# Recognition of a HicA family toxin by an antibody Fv

The surface in question runs from the target's N-terminal loop, across the helix that follows, and along its C-terminal helix, mixing hydrophobic side chains with charged ones. The target is a bacterial HicA family toxin from a type II toxin-antitoxin system, and the binder is an antibody Fv. All structures and changes in binding described here are computational predictions, and none has been checked by experiment.

Target sequence: MRRNQLDWRLDDLKAIARALGIDWDQDGTSHCVFRQPGKNHVTVPGKRPIKPRYVRDFLALVDAVKGE

Starting design: VH: QVQLPESGPRLVKPSETLSLTCSVSGESITNKDYSWTWIRQHPGKGLEWIGNIYYSGRANYSPSLKTRLTISIDTSKNQFYLRLNSATAADTAVYYCARFWQSLVEPLFGPIENDVWGQGTTVTVSS VL: DIVMTQSPLSLPVTPGEPASISCRSSQSLVLAPGLTLLDWYLQKPGQSPQLLIYLASRRASGVPDRFSGSGSGTYFTLKISRVEAEDVGVYYCMQDLQAPYTFGQGTKVEIK

Modelled complex:
Amino acid sequence: MRRNQLDWRLDDLKAIARALGIDWDQDGTSHCVFRQPGKNHVTVPGKRPIKPRYVRDFLALVDAVKGE
Amino acid sequence: QVQLPESGPRLVKPSETLSLTCSVSGESITNKDYSWTWIRQHPGKGLEWIGNIYYSGRANYSPSLKTRLTISIDTSKNQFYLRLNSATAADTAVYYCARFWQSLVEPLFGPIENDVWGQGTTVTVSS
Amino acid sequence: DIVMTQSPLSLPVTPGEPASISCRSSQSLVLAPGLTLLDWYLQKPGQSPQLLIYLASRRASGVPDRFSGSGSGTYFTLKISRVEAEDVGVYYCMQDLQAPYTFGQGTKVEIK
Repeated sequence: MRRNQLDWRLDDLKAIARALGIDWDQDGTSHCVFRQPGKNHVTVPGKRPIKPRYVRDFLALVDAVKGE
Repeated sequence: QVQLPESGPRLVKPSETLSLTCSVSGESITNKDYSWTWIRQHPGKGLEWIGNIYYSGRANYSPSLKTRLTISIDTSKNQFYLRLNSATAADTAVYYCARFWQSLVEPLFGPIENDVWGQGTTVTVSS
Repeated sequence: DIVMTQSPLSLPVTPGEPASISCRSSQSLVLAPGLTLLDWYLQKPGQSPQLLIYLASRRASGVPDRFSGSGSGTYFTLKISRVEAEDVGVYYCMQDLQAPYTFGQGTKVEIK
């Protein structure tokens, strides 16, 4: 990632998941687990801003759901 | 180097089925980073997205055409297809097939591969 | 359906001068920070469309830097800093946020 500093929050990921029908579960406020049947789940720490690697992992799940 | 020629009948009678083939050359239609799309352009008008398909066979359709429209893919022939039933004069247009980048990952972290379009084929629906 | 509205629909230009085309969407095209799903296409006379700008502001590969896109939310602008003769054609904005993906009406740019 060049100089792209993402200011993503967990609520941004949840909004995308909701629009695509990706389930998620959050145990308290520390981590959120995003799931789709047949795909590896993605676990994202709730600390803001979300680190770029977790955004990448989440978007890979999104891409897999869109292409399925 | 990638090419997407459209082919099929150029004249279709009303009530008959409009059928087109997009033949993909220069790359595999199974590349997961792309979606395979049909777009049409009515005479003197703008572009209208009709639908798309992924290598898995999942398709999305324009709601206005959904009841008459089927998009399908044959990965062994590296082709995808448009079938529009019950054609009317309102379906007269230039039809394009296109390859679009569909992954969200790369746009955030770097450049994407450009779209590729066929040359377009004119289909006239007339009696 | 998300309605995309372009202005102007016809834009006569003089080579060497700047040009600006606007596009408005009926709802926000922001999926997340850095993901504003608005593209610009150019259809040159007699040709198929080609991508110019994606994610509202990023130039597609091979697009000259005289083209720039800006905007967020529901209002977007394509600018050409110095119009060249090869820039004539019809420009379309398109939203890629949700199906059905929809285009603006097009802006015809021509030399006056």

Numbering runs sequentially along each chain and follows no antibody convention. Each candidate is made from, and compared with, the baseline: the best design so far. The first baseline is the starting design, which has no reliably modelled binding pose.

## 1. Heavy Y54F/S56R

The paired CDR-H2 mutations Y54F/S56R are predicted to be neutral. Heavy Phe54, lacking the tyrosine hydroxyl, rests against target Lys66 and Gly67, while the long heavy Arg56 only grazes target Gly67 and Glu68. No salt bridge to the glutamate appears, and neither mutation is kept.

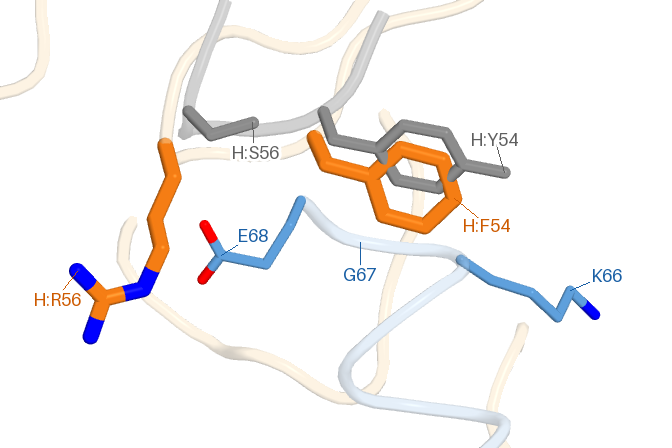
Heavy Y54F/S56R near target Lys66, Gly67 and Glu68, with old side chains in gray, new ones in orange and target residues in blue. In every panel, a dashed line is a polar contact in that particular model; some don't hold up in repeat predictions, and the text doesn't count them.

## 2. Light G34D

G34D, in CDR-L1, makes no appreciable difference in silico. It replaces a flexible glycine with a short acidic residue, but the pose is uncertain both before and after, so no contact can be assigned. The baseline stands.

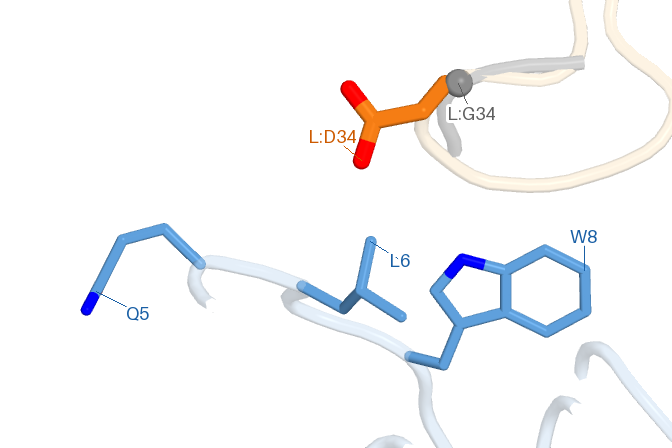
Light G34D with target Gln5, Leu6 and Trp8.

## 3. Heavy L104R

The candidate with L104R in CDR-H3 underperforms in silico and is dropped. Neither it nor the baseline has a dependable pose. A positive charge may be unwelcome in place of this hydrophobic side chain, but that inference rests on chemistry alone.

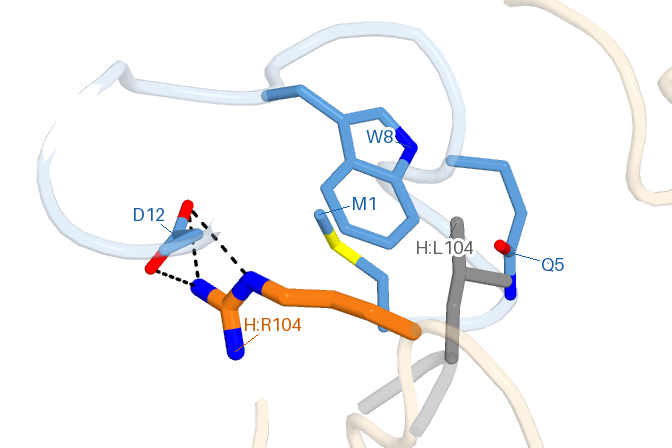
Heavy L104R with target Met1, Gln5, Trp8 and Asp12, the old binder laid onto the new pose.

## 4. Heavy L104M

At the same position, L104M is predicted to be neutral. Heavy Met104 makes a backbone hydrogen bond to target Asp63, a kind of bond that needs no particular side chain. Methionine preserves leucine's nonpolar character, which may be why it is tolerated where arginine is not. Leucine stays.

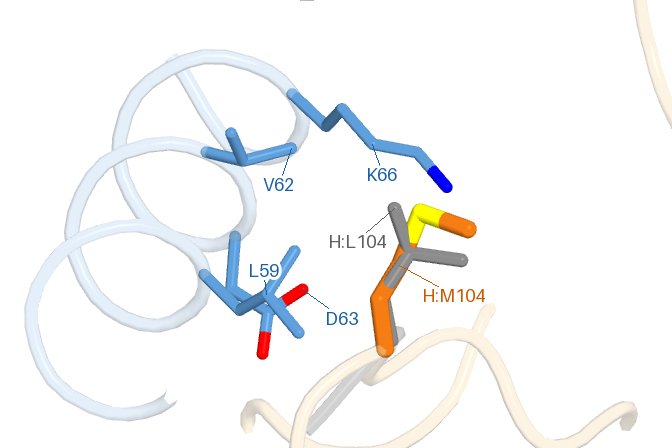
Heavy L104M with target Leu59, Val62, Asp63 and Lys66.

## 5. Light P33V

P33V, in CDR-L1, is predicted to be deleterious. Valine is close to proline in size but lacks the ring that restrains the backbone, so the loop may lose some of its shape. No trustworthy pose is available to test this idea, and the mutation is discarded.

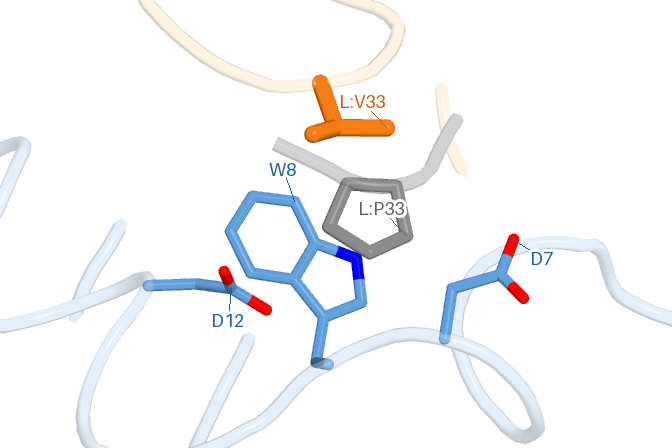
Light P33V with target Asp7, Trp8 and Asp12.

## 6. Light L31F/L35A

With L31F/L35A, the design underperforms in silico. One CDR-L1 leucine grows into an aromatic ring while the other shrinks to a methyl group. The pose remains unresolved and the loss cannot be assigned to either change, so both leucines are retained.

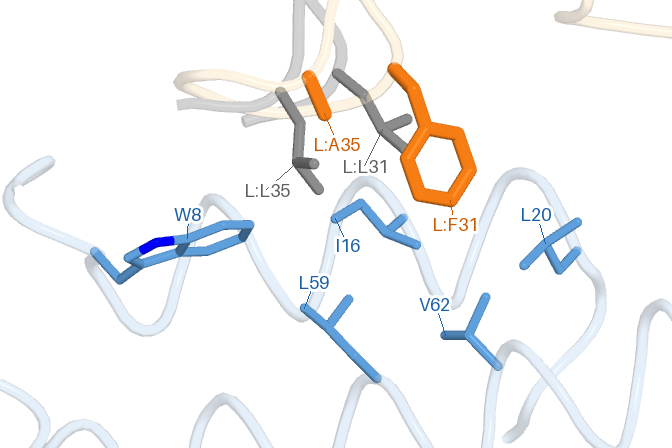
Light L31F/L35A with target Trp8, Ile16, Leu20, Leu59 and Val62.

## 7. Light P33F

The P33F candidate also underperforms in silico, again without a reliable pose. Phenylalanine offers much more hydrophobic surface than proline or valine, yet this does not compensate. The position may depend more on backbone geometry than on bulk.

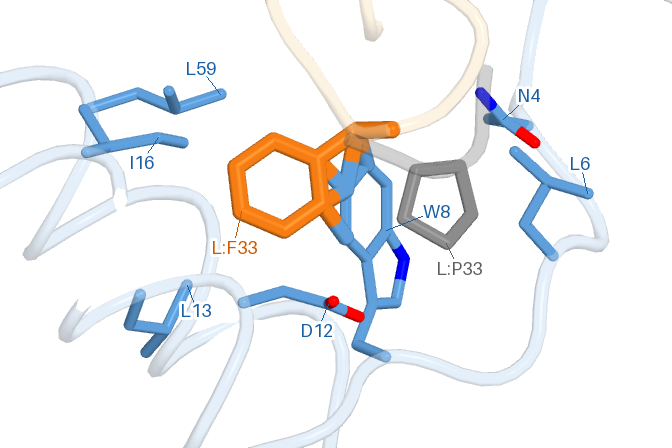
Light P33F with target Asn4, Leu6, Trp8, Asp12, Leu13, Ile16 and Leu59.

## 8. Light P33T

P33T is predicted to be deleterious as well. Threonine resembles valine in shape and adds a hydroxyl, but no settled pose emerges. Aliphatic, aromatic and polar replacements all lose ground, which points to their shared feature, the missing proline ring. The starting design remains the baseline.

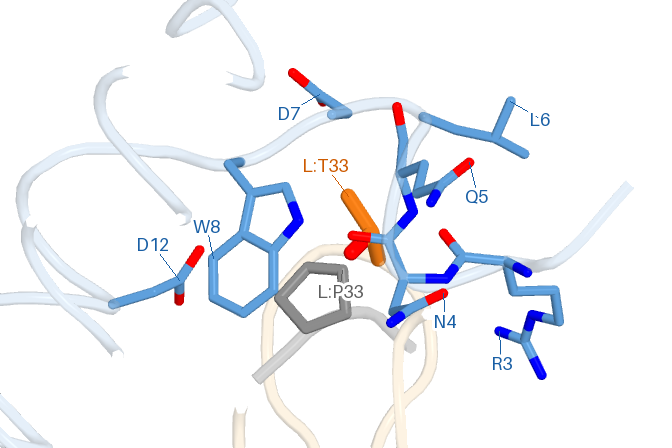
Light P33T with target residues Arg3 through Trp8 and Asp12.

## 9. Heavy W101L and light G34D

Combining heavy W101L with light G34D gives a candidate that outperforms the baseline in silico. The earlier pose is uncertain; now light Asp34 brushes target Leu6 and Trp8, while heavy Leu101, in CDR-H3, has no persistent contact with the target.

These slight contacts do not explain the gain. G34D alone is neutral in candidate 2, so the smaller side chain at heavy 101 probably matters, perhaps by letting CDR-H3 settle differently. W101L is not tested alone, however, and the two may act together. Both are carried forward in the new baseline.

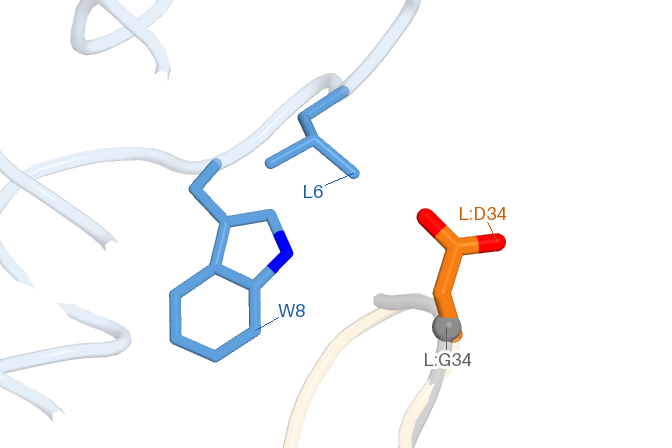
Light G34D with target Leu6 and Trp8.

## 10. Light Q98R

Q98R, in CDR-L3, leaves predicted binding essentially unchanged. Neither glutamine nor arginine keeps up a contact with the target, so the added charge appears to have no partner there. The mutation is not adopted.

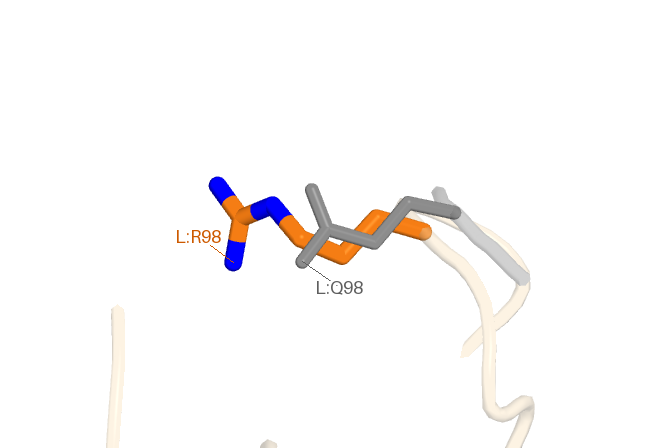
Light Q98R, with no target residue close enough to be drawn.

## 11. Light L31N

L31N is predicted to be strongly deleterious. In the baseline, light Leu31 lies against target Ile16, pairing two aliphatic side chains; with asparagine, the binder no longer has a reliable pose. An amide of similar size is a poor partner for isoleucine, and the result suggests that this hydrophobic contact helps anchor CDR-L1. Leucine is kept.

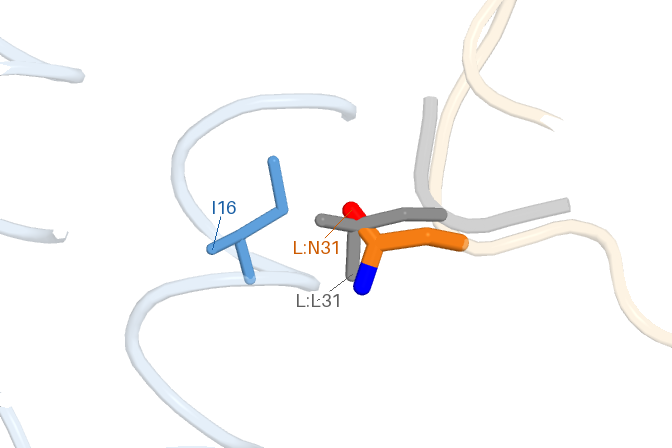
Light L31N with target Ile16, the variant laid onto the earlier design's pose.

## 12. Light L35I

The L35I candidate underperforms in silico and is set aside. Light Leu35 contacts both target Trp8 and Leu59, linking the N-terminal loop with the C-terminal helix, whereas the isoleucine variant has an uncertain pose. The two residues are isomers, so shape is the likelier cause than hydrophobicity: branching next to the backbone may suit this site less well.

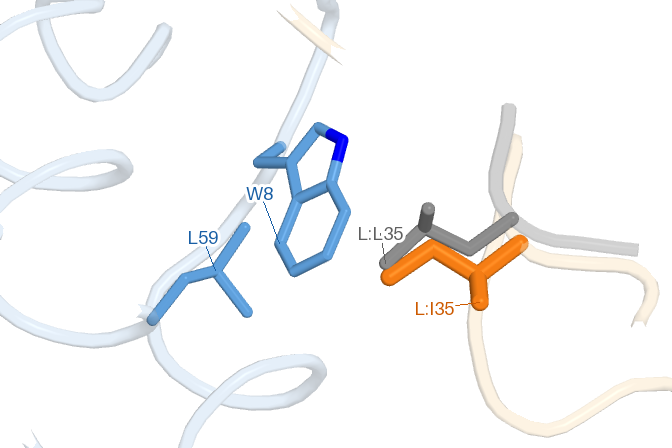
Light L35I with target Trp8 and Leu59.

## 13. Heavy P107K

With P107K in CDR-H3, the design outperforms the baseline in silico by a wide margin. Neither proline nor lysine holds a steady contact with the target. The new interaction lies in CDR-H2, where heavy Ser56 gains a hydrogen bond to the backbone of target Gly67.

The effect therefore seems indirect. Removing the proline may let CDR-H3 relax and the heavy chain seat better, although the contacts cannot separate this from an effect of lysine's charge. This candidate becomes the baseline.

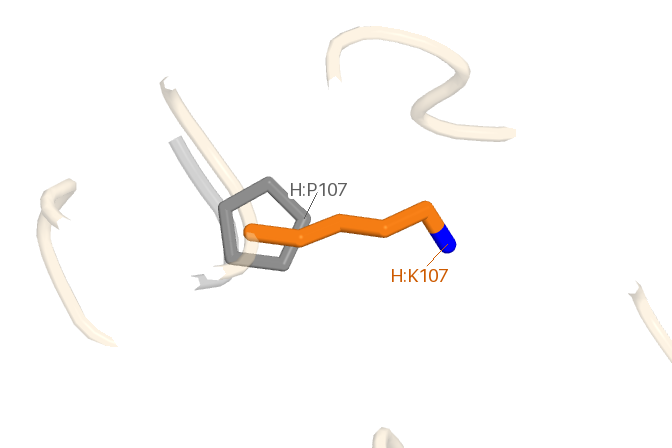
Heavy P107K, with no target residue close enough to be drawn.

## 14. Light A32F/R58M

A32F/R58M, spanning CDR-L1 and CDR-L2, is predicted to be strongly deleterious. Light Ala32 touches only target Trp8, whereas Phe32 reaches target Trp8, Asp12, Leu13, Ile16, Phe58 and Leu59. Light Arg58 only skims target Met1, whereas Met58 lies against target Met1 and Arg3.

Other contacts shift too. Heavy Leu108 picks up target Arg3 and Trp8, but heavy Phe109 loses target Leu6 and light Pro33 loses target Asp12. The added contacts may come at the price of disturbing a better fit. Neither mutation can be blamed individually, and both are dropped.

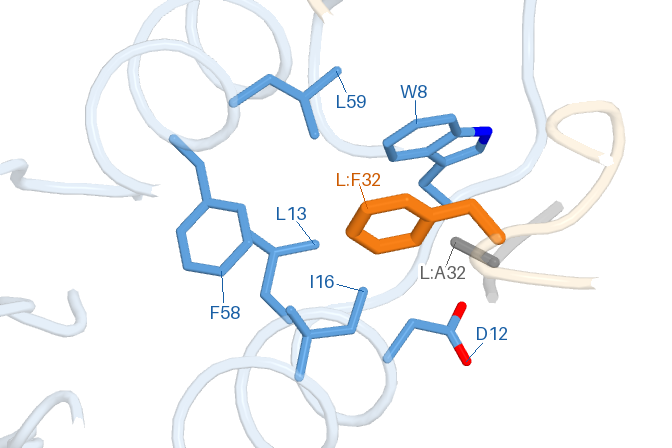
Light A32F with target Trp8, Asp12, Leu13, Ile16, Phe58 and Leu59.

## 15. Light P33T/L35I

The P33T/L35I candidate underperforms markedly in silico. Light Pro33 sits against target Asp7, Trp8 and Asp12 and makes a backbone hydrogen bond to Trp8; threonine loses that bond and only grazes these residues. Light Ile35 keeps leucine's contacts with target Trp8 and Leu59. Elsewhere, light Ala32 gains target Ile16 and heavy Leu104 loses target Leu59.

The weakened contacts fit the idea that proline shapes CDR-L1 for this surface. Each mutation is also unfavorable alone on an earlier baseline, so both may contribute. Neither is kept.

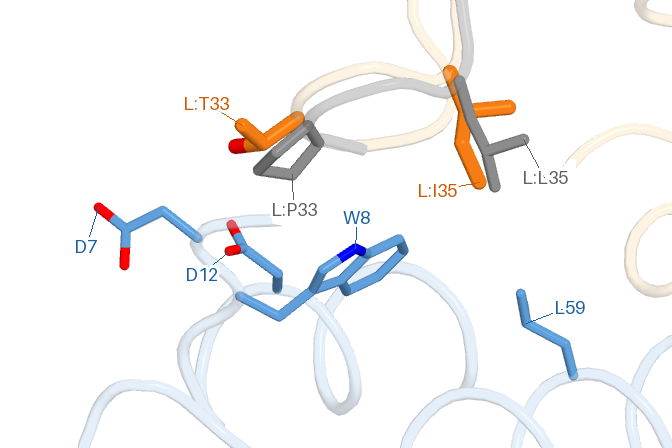
Light P33T/L35I with target Asp7, Trp8, Asp12 and Leu59.

## The resulting design

The best design is candidate 13, carrying heavy W101L/P107K and light G34D. It far outperforms the starting design in silico, and its interface is modelled with confidence.

Final design: VH: QVQLPESGPRLVKPSETLSLTCSVSGESITNKDYSWTWIRQHPGKGLEWIGNIYYSGRANYSPSLKTRLTISIDTSKNQFYLRLNSATAADTAVYYCARFLQSLVEKLFGPIENDVWGQGTTVTVSS VL: DIVMTQSPLSLPVTPGEPASISCRSSQSLVLAPDLTLLDWYLQKPGQSPQLLIYLASRRASGVPDRFSGSGSGTYFTLKISRVEAEDVGVYYCMQDLQAPYTFGQGTKVEIK

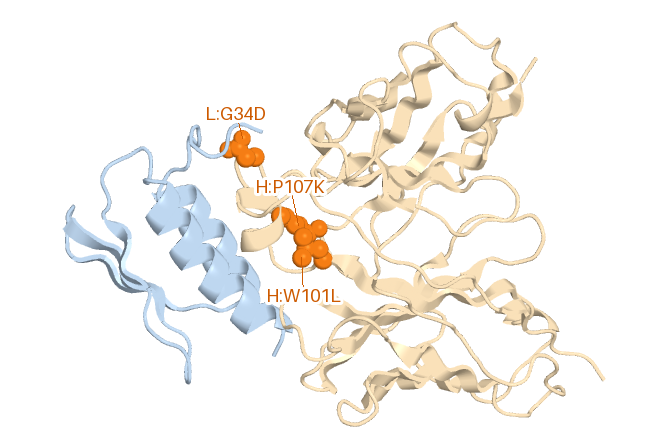
The whole final complex, with the target in pale blue, the binder in pale orange and side chains that differ from the start as orange spheres.

## What this target wants from a binder

The predictions favor a compact, largely hydrophobic CDR-L1 around target Trp8. Light Ala32, Pro33 and Leu35 all meet that residue, with Leu35 also reaching target Leu59, while light Leu31 covers target Ile16 and light Asp34 lies against target Leu6. Proline at light 33 and leucine at light 31 and 35 fare better than every replacement tried.

On the C-terminal helix, the modelled interface pairs nonpolar packing with hydrogen bonds. Heavy Leu104, Val105 and Phe109 together cover target Leu6, Val55, Arg56, Leu59 and Ala60, while heavy Ser103 and the backbone at heavy 104 and 105 bond to target Asp63. At the C-terminal end, heavy Tyr54 rests on target Gly67, and the polar heavy Ser56 and Arg58 bond to the backbone of target residues 66 to 68.

The predictions argue against arginine at heavy 104, asparagine at light 31, isoleucine at light 35, replacing light Pro33, and the bulkier, more hydrophobic light A32F/R58M pair. They favor keeping the contact residues intact and adjusting CDR-H3 at heavy 101 and 107, where the retained side chains make no steady contact with the target.